Q: The target is the transcription elongation factor GreA from Planctomycetota, a protein that helps stalled RNA polymerase resume transcription.
Target sequence: MDRIPMTPQGFEQMKKRLEHMKNVEMPRVQKALGEAREMGDLSENAEYDAARNEMWNLDTMIADLETKVSLAEIFDPKTMKLDTVAIGAAVKVEDVDKKLKDEFLLVGEGEIREGVDTVSVTSPLGSALIGKKVGEIAEVQAPRGKIRYKIVSFKYG
The binder is a 64-residue minibinder.
Starting design: QSPIYKLADKFFEKNKDKYDKEELKEKVYEYYEKLLIQYGSSPGAEMEIYNAYMAMLRKIKKLQ

This is the structural model for those sequences.
């Protein structure tokens, strides 16, 4: 199996989120379902159905996160020095069709940071940016069409 | 609450008073696309992003 690159901060966040889902959210939903069943009559099926859907979603997300934690490979961006875009880069881009500028911090799978627009290196945009140099075009497929981003600049640390 | 839902909530609260319902639905879909290209790394991630999108649509129905 291929390893999943992550920053140290991202890995800790992912482990904490996984633990919270398993130890807090799932028991809460299981208790809610059990209490609904003990009343015997689900006169408002929507509440029971909602709890079942939430449990289904939690199971799926837990399985996904457990896989990602098991496959994690940790890269410390403070030690990265590259001529191309990689994990930890702050990349400035321009949507060449709309002429809109944006800036993204390339981070590990599932990593989101307050106050910073991030991109997972394994996402459609992240994978298209990895390995690129200034001036190159990263092409990304979105549901309603392709987006072409020109790499304006990037930096580490 | 998951980081994806937190981002979706922030986007929704920032934009809910700027547009009518049909315009807001379009803006919410545009943001859904952005989340997919930035964070849609796996089926589980795509499901979480879709669920956040659906949560925003449900909030639109409650407006007016």
């Amino acid at each position: 199996m291929d390893r999943i690159p992550m920053t140290p901060q991202g890995f800790e966040q992912m482990k904490k989120r996984l633990e919270h889902m398993k130890n807090v959210e799932m028991p809460r939903v299981q208790k809610a379902l059990g209490e609904a069943r003990e009343m015997g009559d689900l006169s408002e099926n929507a509440e029971y159905d909602a709890a079942r859907n939430e449990m289904w979603n939690l199971d799926t997300m837990i399985a996904d996160l457990e896989t990602k934690v098991s496959l994690a490979e940790i890269f410390d961006p403070k030690t990265m020095k590259l001529d191309t875009v990689a994990i930890g880069a702050a990349v400035k881009v321009e949507d060449v069709d709309k002429k809109l500028k944006d800036e993204f911090l390339l981070v590990g799978e599932g990593e989101i940071r307050e106050g910073v627009d991030t991109v997972s290196v394994t996402s459609p945009l992240g994978s298209a940016l990895i390995g690129k140099k200034v001036g190159e075009i990263a092409e990304v497929q979105a549901p309603r069409g392709k987006i072409r981003y020109k790499i304006v600049s990037f930096k580490y640390g | 609450q998951s980081p994806i839902y937190k981002l979706a909530d922030k986007f929704f609260e920032k934009n809910k008073d700027k547009y009518d319902k049909e315009e807001l639905k379009e803006k919410v879909y545009e943001y859904y696309e952005k989340l997919l290209i930035q964070y849609g790394s796996s089926p589980g991630a795509e499901m979480e992003i879709y669920n956040a999108y659906m949560a925003m649509l449900r909030k639109i129905k409650k407006l007016q």
How does it sit?

A: It is three helices, and the middle one does most of the work. There, the backbone of binder Ile37 and Gln38 hydrogen-bonds with target Ser120, Ser123 and Leu125, while binder Glu33 pairs with target Arg144 and binder Tyr39 packs on target Ile112 and Thr118. Binder Pro3, Ile4 and Leu7 on helix 1 also cover target Ile112. The loop after helix 2 and the start of helix 3 face target Asp64, Lys68 and Glu109. Poses and outcomes alike are computed, not measured: each effect comes from comparing how a structure prediction model rates the interfaces. A swap is kept only if its design outranks the running best.

Q: First, glutamine 38 to arginine in helix 2, with methionine 54 to lysine in helix 3. What happens?

A: This design outperforms the start in silico and becomes the running best. Gln38 hydrogen-bonds to target Asp117 and the backbone of target Thr118; Arg38 instead forms a salt bridge with target Asp102 and keeps its backbone bonds. Binder Lys34 loses its salt bridges to target Asp102 and Asp117. Residue 54 touches nothing in either version, so the gain probably comes from placing a positive charge by an acidic patch.

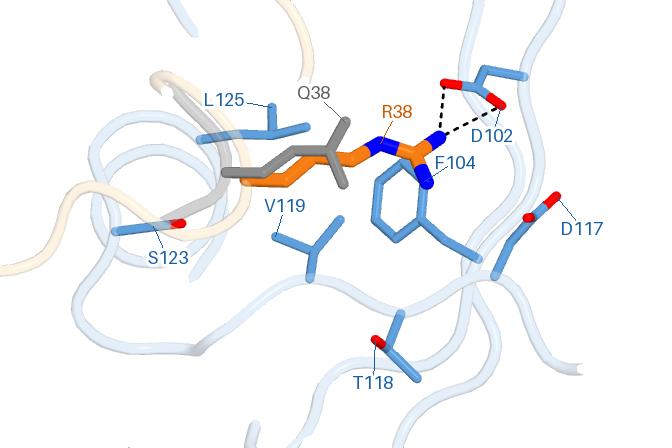
Close-up of glutamine 38 to arginine, with the old side chain in gray, the new one in orange and target residues including Asp102, Asp117 and Val119 in blue. These views use one predicted model apiece and draw its polar contacts as dashes; the discussion ignores those that don't recur across predictions.

Q: Next, serine 42 to tyrosine in the loop and glutamate 48 to isoleucine in helix 3?

A: It ranks lower, so neither swap is kept. Ser42 gives up hydrogen bonds to target Asp64 and Lys68, and Tyr42 packs on target Glu109. Glu48 has a salt bridge with target Arg17, which uncharged Ile48 cannot replace. That loss may explain the drop, but the pair isn't separated.

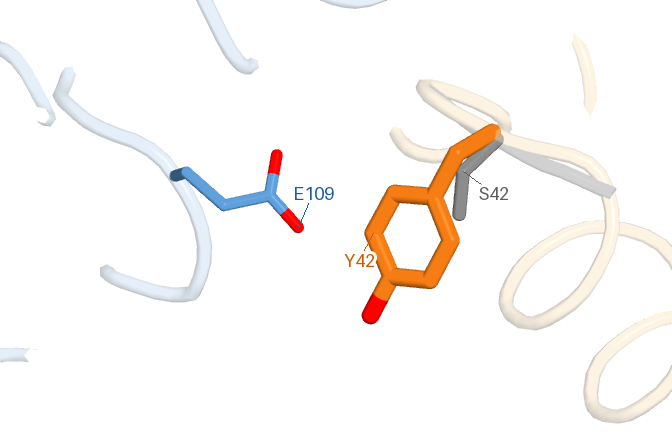
Close-up of serine 42 to tyrosine near target Glu109, with the old binder laid onto the new pose.

Q: From the same running best, take glutamate 26 to glycine in helix 2, with proline 43 to leucine and asparagine 51 to leucine in helix 3.

A: Predicted affinity is about level, and the running best stands. Gly26 loses a salt bridge with target Arg144, while Leu43 packs on target Thr60 and Leu51 on target Asn57. Perhaps the new greasy contacts offset the lost charge pair.

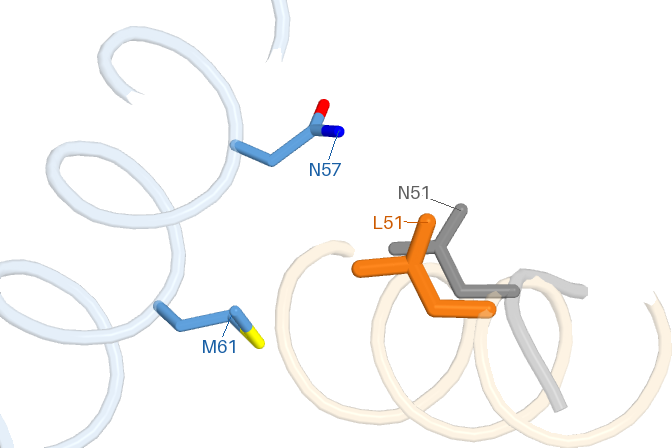
Close-up of asparagine 51 to leucine, with target Asn57 and Met61.

Q: What about glutamate 30 to aspartate in helix 2 and alanine 45 to glutamate in helix 3?

A: No real change is expected, so they aren't carried forward. Asp30 gains a salt bridge with target Arg144, but binder Glu26 loses its own to the same residue. Glu45 reaches target Lys68, yet sits near the like charges of target Asp64 and Glu109. Those gains and costs may roughly cancel.

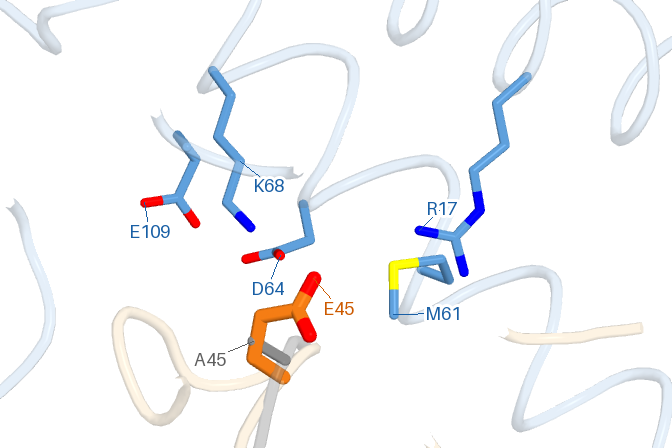
Close-up of alanine 45 to glutamate, with target Asp64, Lys68 and Glu109.

Q: The same two swaps, now with aspartate 9 to lysine in helix 1?

A: Again it ranks level with the running best, which stays. Residue 9 has no steady target contact as either Asp or Lys, so its change of charge likely matters little here. Asp30 and Glu45 make the same salt bridges as before.

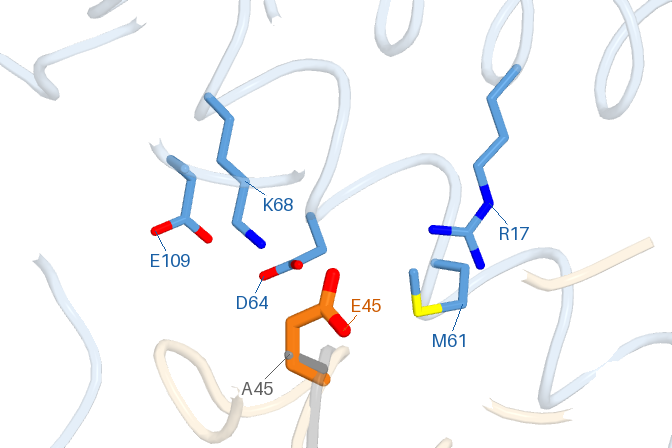
Close-up of alanine 45 to glutamate in this design, with target Asp64, Lys68 and Glu109.

Q: Now lysine 10 to isoleucine in helix 1, plus isoleucine 37 to threonine and tyrosine 39 to threonine in helix 2.

A: This one underperforms badly in silico and is dropped. Ile37 packs on target Leu125, Val140 and Tyr149; Thr37 keeps only Val140. Tyr39's packing and hydrogen bonds at target Thr118 vanish, and the whole pose shifts, with binder Pro3 and Leu7 leaving target Ile112. Threonine is probably too small to fill either place, though the two swaps aren't tested apart.

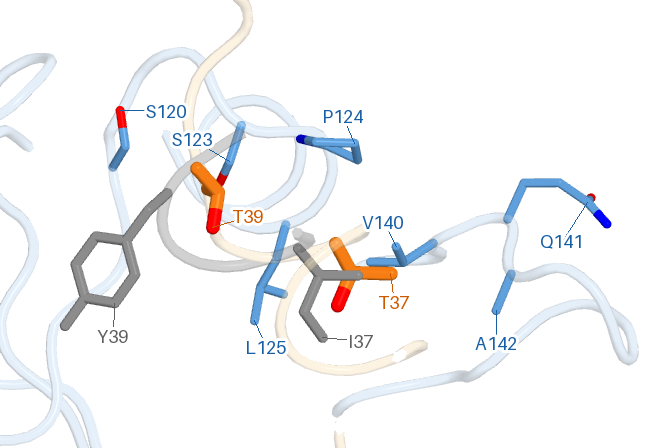
Close-up of isoleucine 37 to threonine and tyrosine 39 to threonine, with target Ser123, Leu125 and Val140.

Q: Try glutamate 30 to phenylalanine, serine 42 to tyrosine and alanine 45 to glutamate.

A: Together they are expected to help, and all three enter the running best. Phe30 touches nothing steadily. Tyr42 packs on target Lys68 and Glu109, Glu45 forms a salt bridge with target Lys68, and neighboring Ser41 gains hydrogen bonds to target Ser120 and Thr122. A broad ring beside Lys68 plus a negative charge plausibly suits this corner, but the credit is shared.

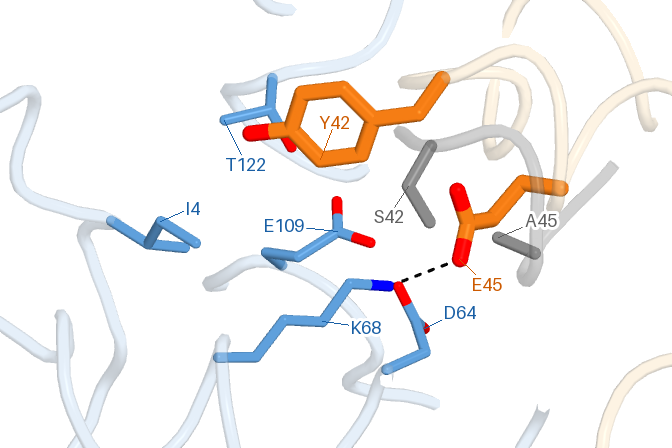
Close-up of serine 42 to tyrosine and alanine 45 to glutamate, with target Lys68, Glu109 and Thr122.

Q: From there, tyrosine 42 back to serine, with lysine 61 to glutamate in helix 3?

A: Predicted affinity is lower, so Tyr42 stays. Ser42 regains its hydrogen bonds to target Asp64 and Lys68, but the ring's packing goes, as do Ser41's bonds to target Ser120 and Thr122. Residue 61 makes no steady contact either way, so the loss most likely traces to residue 42.

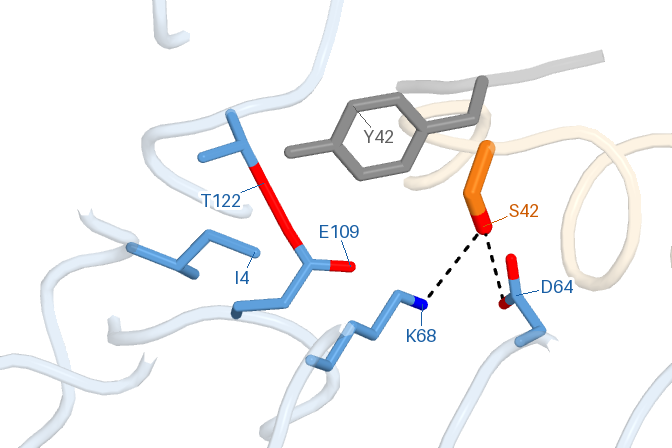
Close-up of tyrosine 42 to serine, with target Asp64, Lys68 and Glu109.

Q: Then proline 3 to glutamate in helix 1 and glutamate 33 to alanine in helix 2.

A: The design ranks far lower, and the running best is unchanged. Glu33 packs on target Pro143 and Arg144 and its side chain hydrogen-bonds to Arg144's backbone; Ala33 keeps only the Pro143 contact. Glu3 still packs on target Ile112 but leaves target Arg17. Alanine's short, nonpolar side chain can't make the lost hydrogen bond, a likely part of the cost.

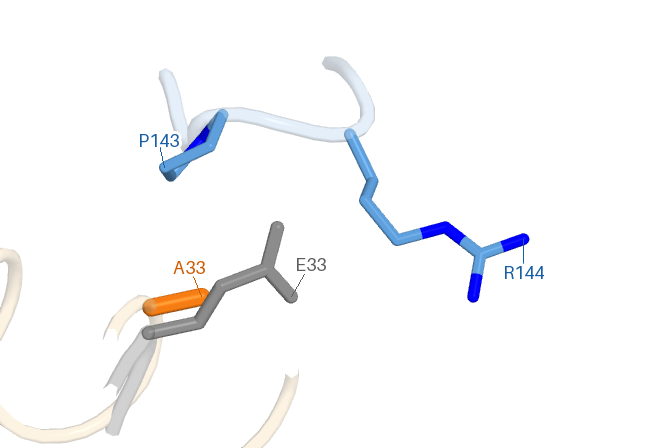
Close-up of glutamate 33 to alanine, with target Pro143 and Arg144.

Q: What of glutamate 33 to tyrosine with tyrosine 39 to serine?

A: It is expected to hurt a great deal, and neither swap is kept. The model no longer settles on a trustworthy placement, so there are no new contacts to read. What is at stake is Glu33's hold on target Arg144 and Tyr39's packing on target Ile112 and Thr118. Serine is too small to replace that ring, which may contribute.

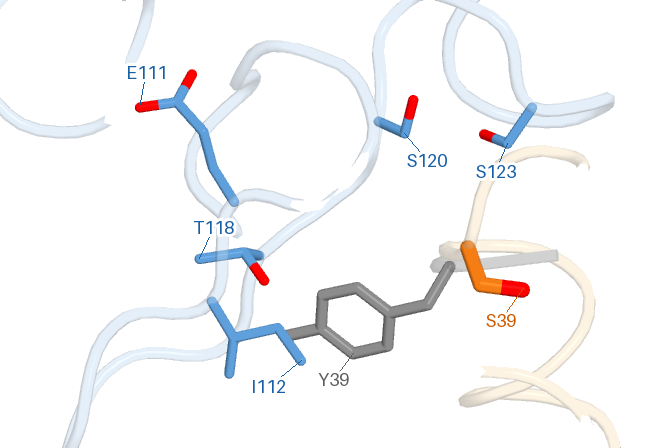
Close-up of tyrosine 39 to serine, with target Ile112, Thr118 and Ser120.

Q: Arginine 38 to tryptophan, and tyrosine 42 to lysine?

A: Much worse in the ranking, so Arg38 and Tyr42 remain. Trp38 packs on more of the target, including Phe104, Asp117 and Leu125, and Lys42 forms a salt bridge with target Glu109. Gone are Arg38's salt bridge with target Asp102 and Tyr42's packing. Uncharged tryptophan can't answer that acid, which may outweigh its extra contacts.

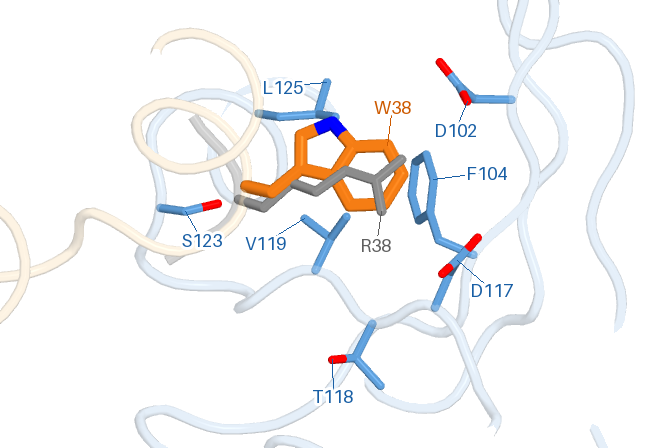
Close-up of arginine 38 to tryptophan, with target Asp102, Phe104 and Val119.

Q: Glutamate 33 to aspartate, with arginine 38 to glutamate?

A: This design falls far behind the running best, which holds. No dependable pose emerges, so its contacts can't be compared. Glu38 would put a negative charge where Arg38 pairs with target Asp102, and repulsion there is a reasonable suspicion. The shorter Asp33 may add to the trouble.

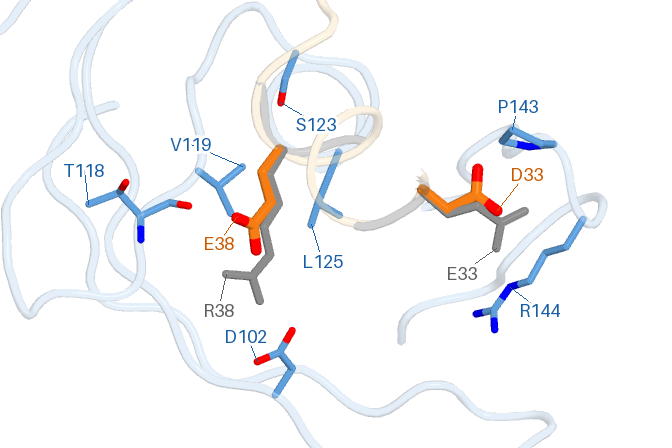
Close-up of arginine 38 to glutamate and glutamate 33 to aspartate, the variant laid onto the earlier design's pose, with target Asp102 and Arg144.

Q: Glutamate 33 to aspartate again, this time with isoleucine 4 to valine and leucine 7 to tyrosine in helix 1.

A: Predicted affinity is far lower, and nothing is carried over. Once more the model can't place the binder reliably. Ile4 and Leu7 both pack on target Ile112 in the running best, while Glu33 holds target Arg144. Which swap does the damage can't be told from the contacts.

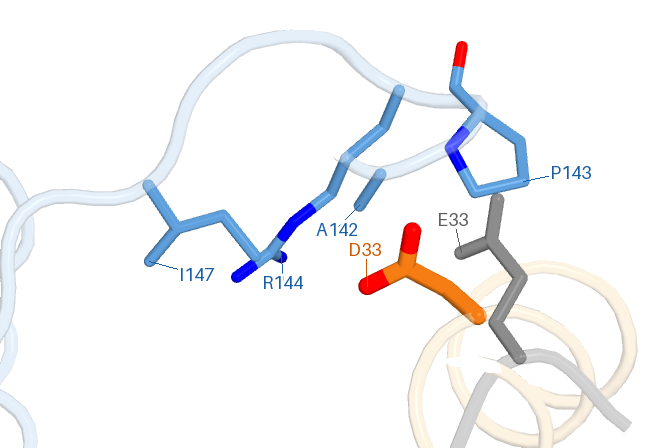
Close-up of glutamate 33 to aspartate, with target Pro143 and Arg144.

Q: Isoleucine 4 to tyrosine and isoleucine 37 to tryptophan?

A: Together they underperform heavily in silico, so both isoleucines stay. Tyr4 still packs on target Ile112. Trp37 touches more, adding target Ala142, Pro143 and Ile147, but loses its backbone bond to target Ser123. Nearby, binder Glu33 loses its bond to Arg144's backbone and binder Leu36 leaves Pro143. Tryptophan's bulk may be crowding its neighbors.

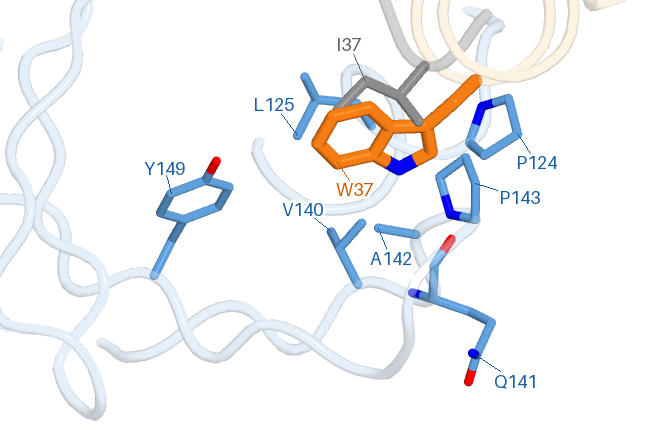
Close-up of isoleucine 37 to tryptophan, with target Leu125, Val140 and Tyr149.

Q: Next, three at once: arginine 38 to tyrosine, tyrosine 39 to lysine and tyrosine 42 to asparagine.

A: It ranks lower, though not drastically, and the running best stays. Tyr38 hydrogen-bonds to target Asp102 and packs on target Phe104 and Leu125, but has no charge to pair. Lys39 keeps a hydrogen bond to target Thr118 without the packing, and Asn42 bonds to target Glu109. Losing aromatic packing at 39 and 42 may be part of the cost.

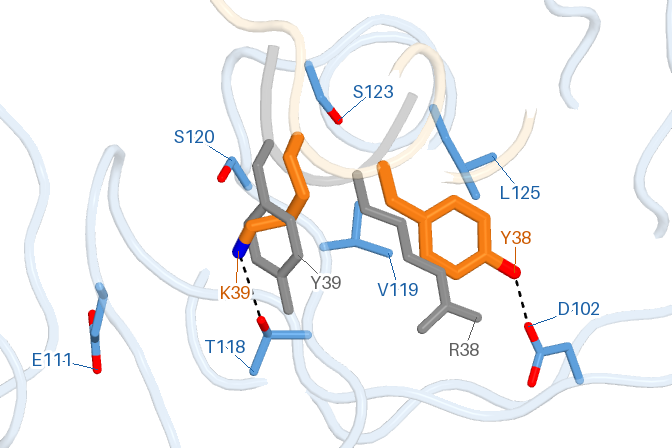
Close-up of arginine 38 to tyrosine and tyrosine 39 to lysine, with target Asp102, Thr118 and Val119.

Q: Phenylalanine 30 to aspartate, and glycine 44 to leucine at the start of helix 3?

A: This pair is expected to help, and both swaps join the running best. Phe30 has no steady contact, whereas Asp30 forms a salt bridge with target Arg144. Gly44 touches nothing, and Leu44 packs on target Asp64. Opposite charges and added side-chain contact both plausibly contribute; the predictions don't divide the gain.

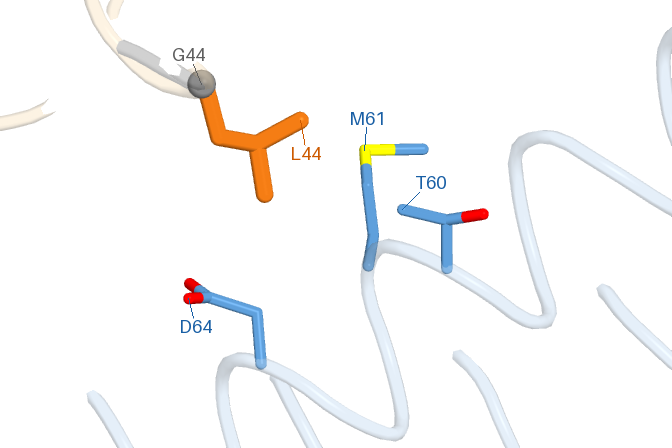
Close-up of glycine 44 to leucine, with target Thr60, Met61 and Asp64.

Q: On that background, tyrosine 42 to serine with glutamate 45 to aspartate?

A: Lower again, so Tyr42 and Glu45 are retained. Ser42 has no steady contact this time, and Asp45 loses the salt bridge with target Lys68 while staying near the like charge of target Glu109. Aspartate's shorter side chain may simply not reach the lysine.

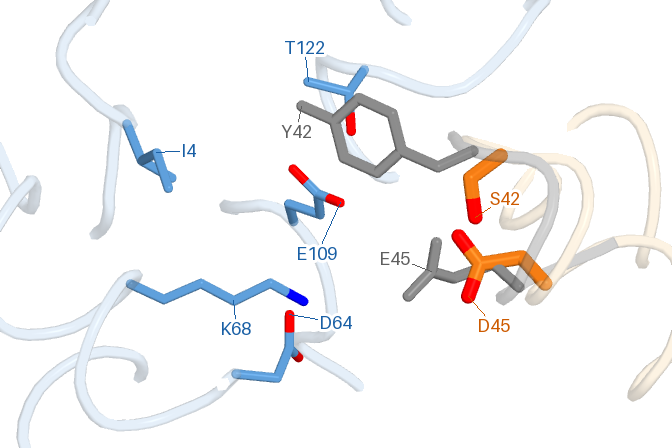
Close-up of glutamate 45 to aspartate and tyrosine 42 to serine, with target Lys68 and Glu109.

Q: And tyrosine 29 to asparagine, glutamate 33 to glutamine and glutamate 45 to arginine?

A: The ranking drops sharply, and all three are rejected. Asn29 loses Tyr29's packing on target Arg144. Gln33 keeps the bond to Arg144's backbone, but being neutral it cannot keep the salt bridge. Arg45 trades target Lys68 for target Glu109. Binder Ile37 also loses target Leu125 and Tyr149. Weaker charge pairing at Arg144 is one likely factor among several.

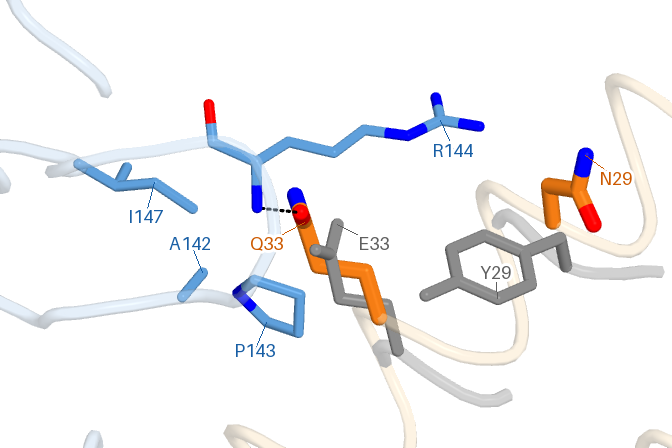
Close-up of glutamate 33 to glutamine and tyrosine 29 to asparagine, with target Pro143 and Arg144.

Q: Which design finishes on top?

A: The one with Asp30, Arg38, Tyr42, Leu44, Glu45 and Lys54, which ranks far higher than the start.
Final design: QSPIYKLADKFFEKNKDKYDKEELKEKVYDYYEKLLIRYGSYPLEEMEIYNAYKAMLRKIKKLQ

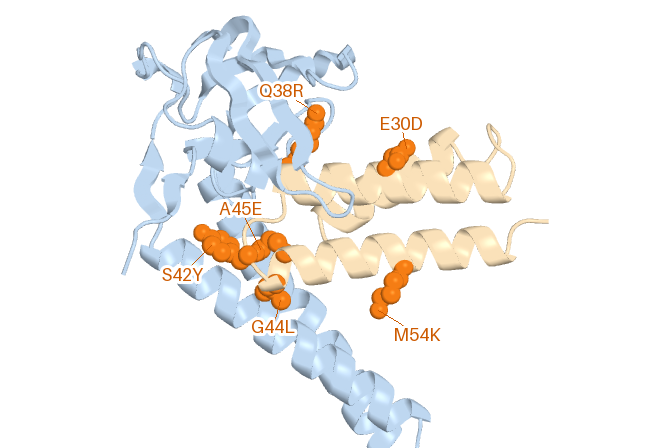
The whole final complex, with the target in pale blue, the binder in pale orange and the side chains that differ from the start as orange spheres.

Q: So what does this target want from a binder?

A: The predictions favor a middle helix that keeps its backbone bonds to target Ser120, Ser123 and Leu125 and has the right side chain at each contact. Position 33 wants glutamate for target Arg144: alanine, tyrosine, aspartate and glutamine all appear only in designs that fall far behind, though always alongside other swaps. Position 37 favors isoleucine, mid-sized and greasy, with threonine and tryptophan both in poor designs. Position 38 favors arginine facing target Asp102; avoid glutamate there, and don't expect a larger aromatic surface to make up for the missing charge. Position 39 favors tyrosine against target Ile112 and Thr118, since threonine, serine and lysine all sit in losing designs.

Around target Lys68, tyrosine at 42 and glutamate at 45 look like a good pair. Tyrosine 42 does appear in one losing design, but alongside the loss of Glu48. Leucine at 44 and aspartate at 30 arrive together in a gain, so their separate worth is open; aspartate 30 made no difference in two earlier designs. On helix 1, greasy residues at 3, 4 and 7 suit target Ile112, though no swap there is tested alone. Above all, avoid trading a matched charge for mere bulk: more contacts don't reliably mean higher predicted affinity.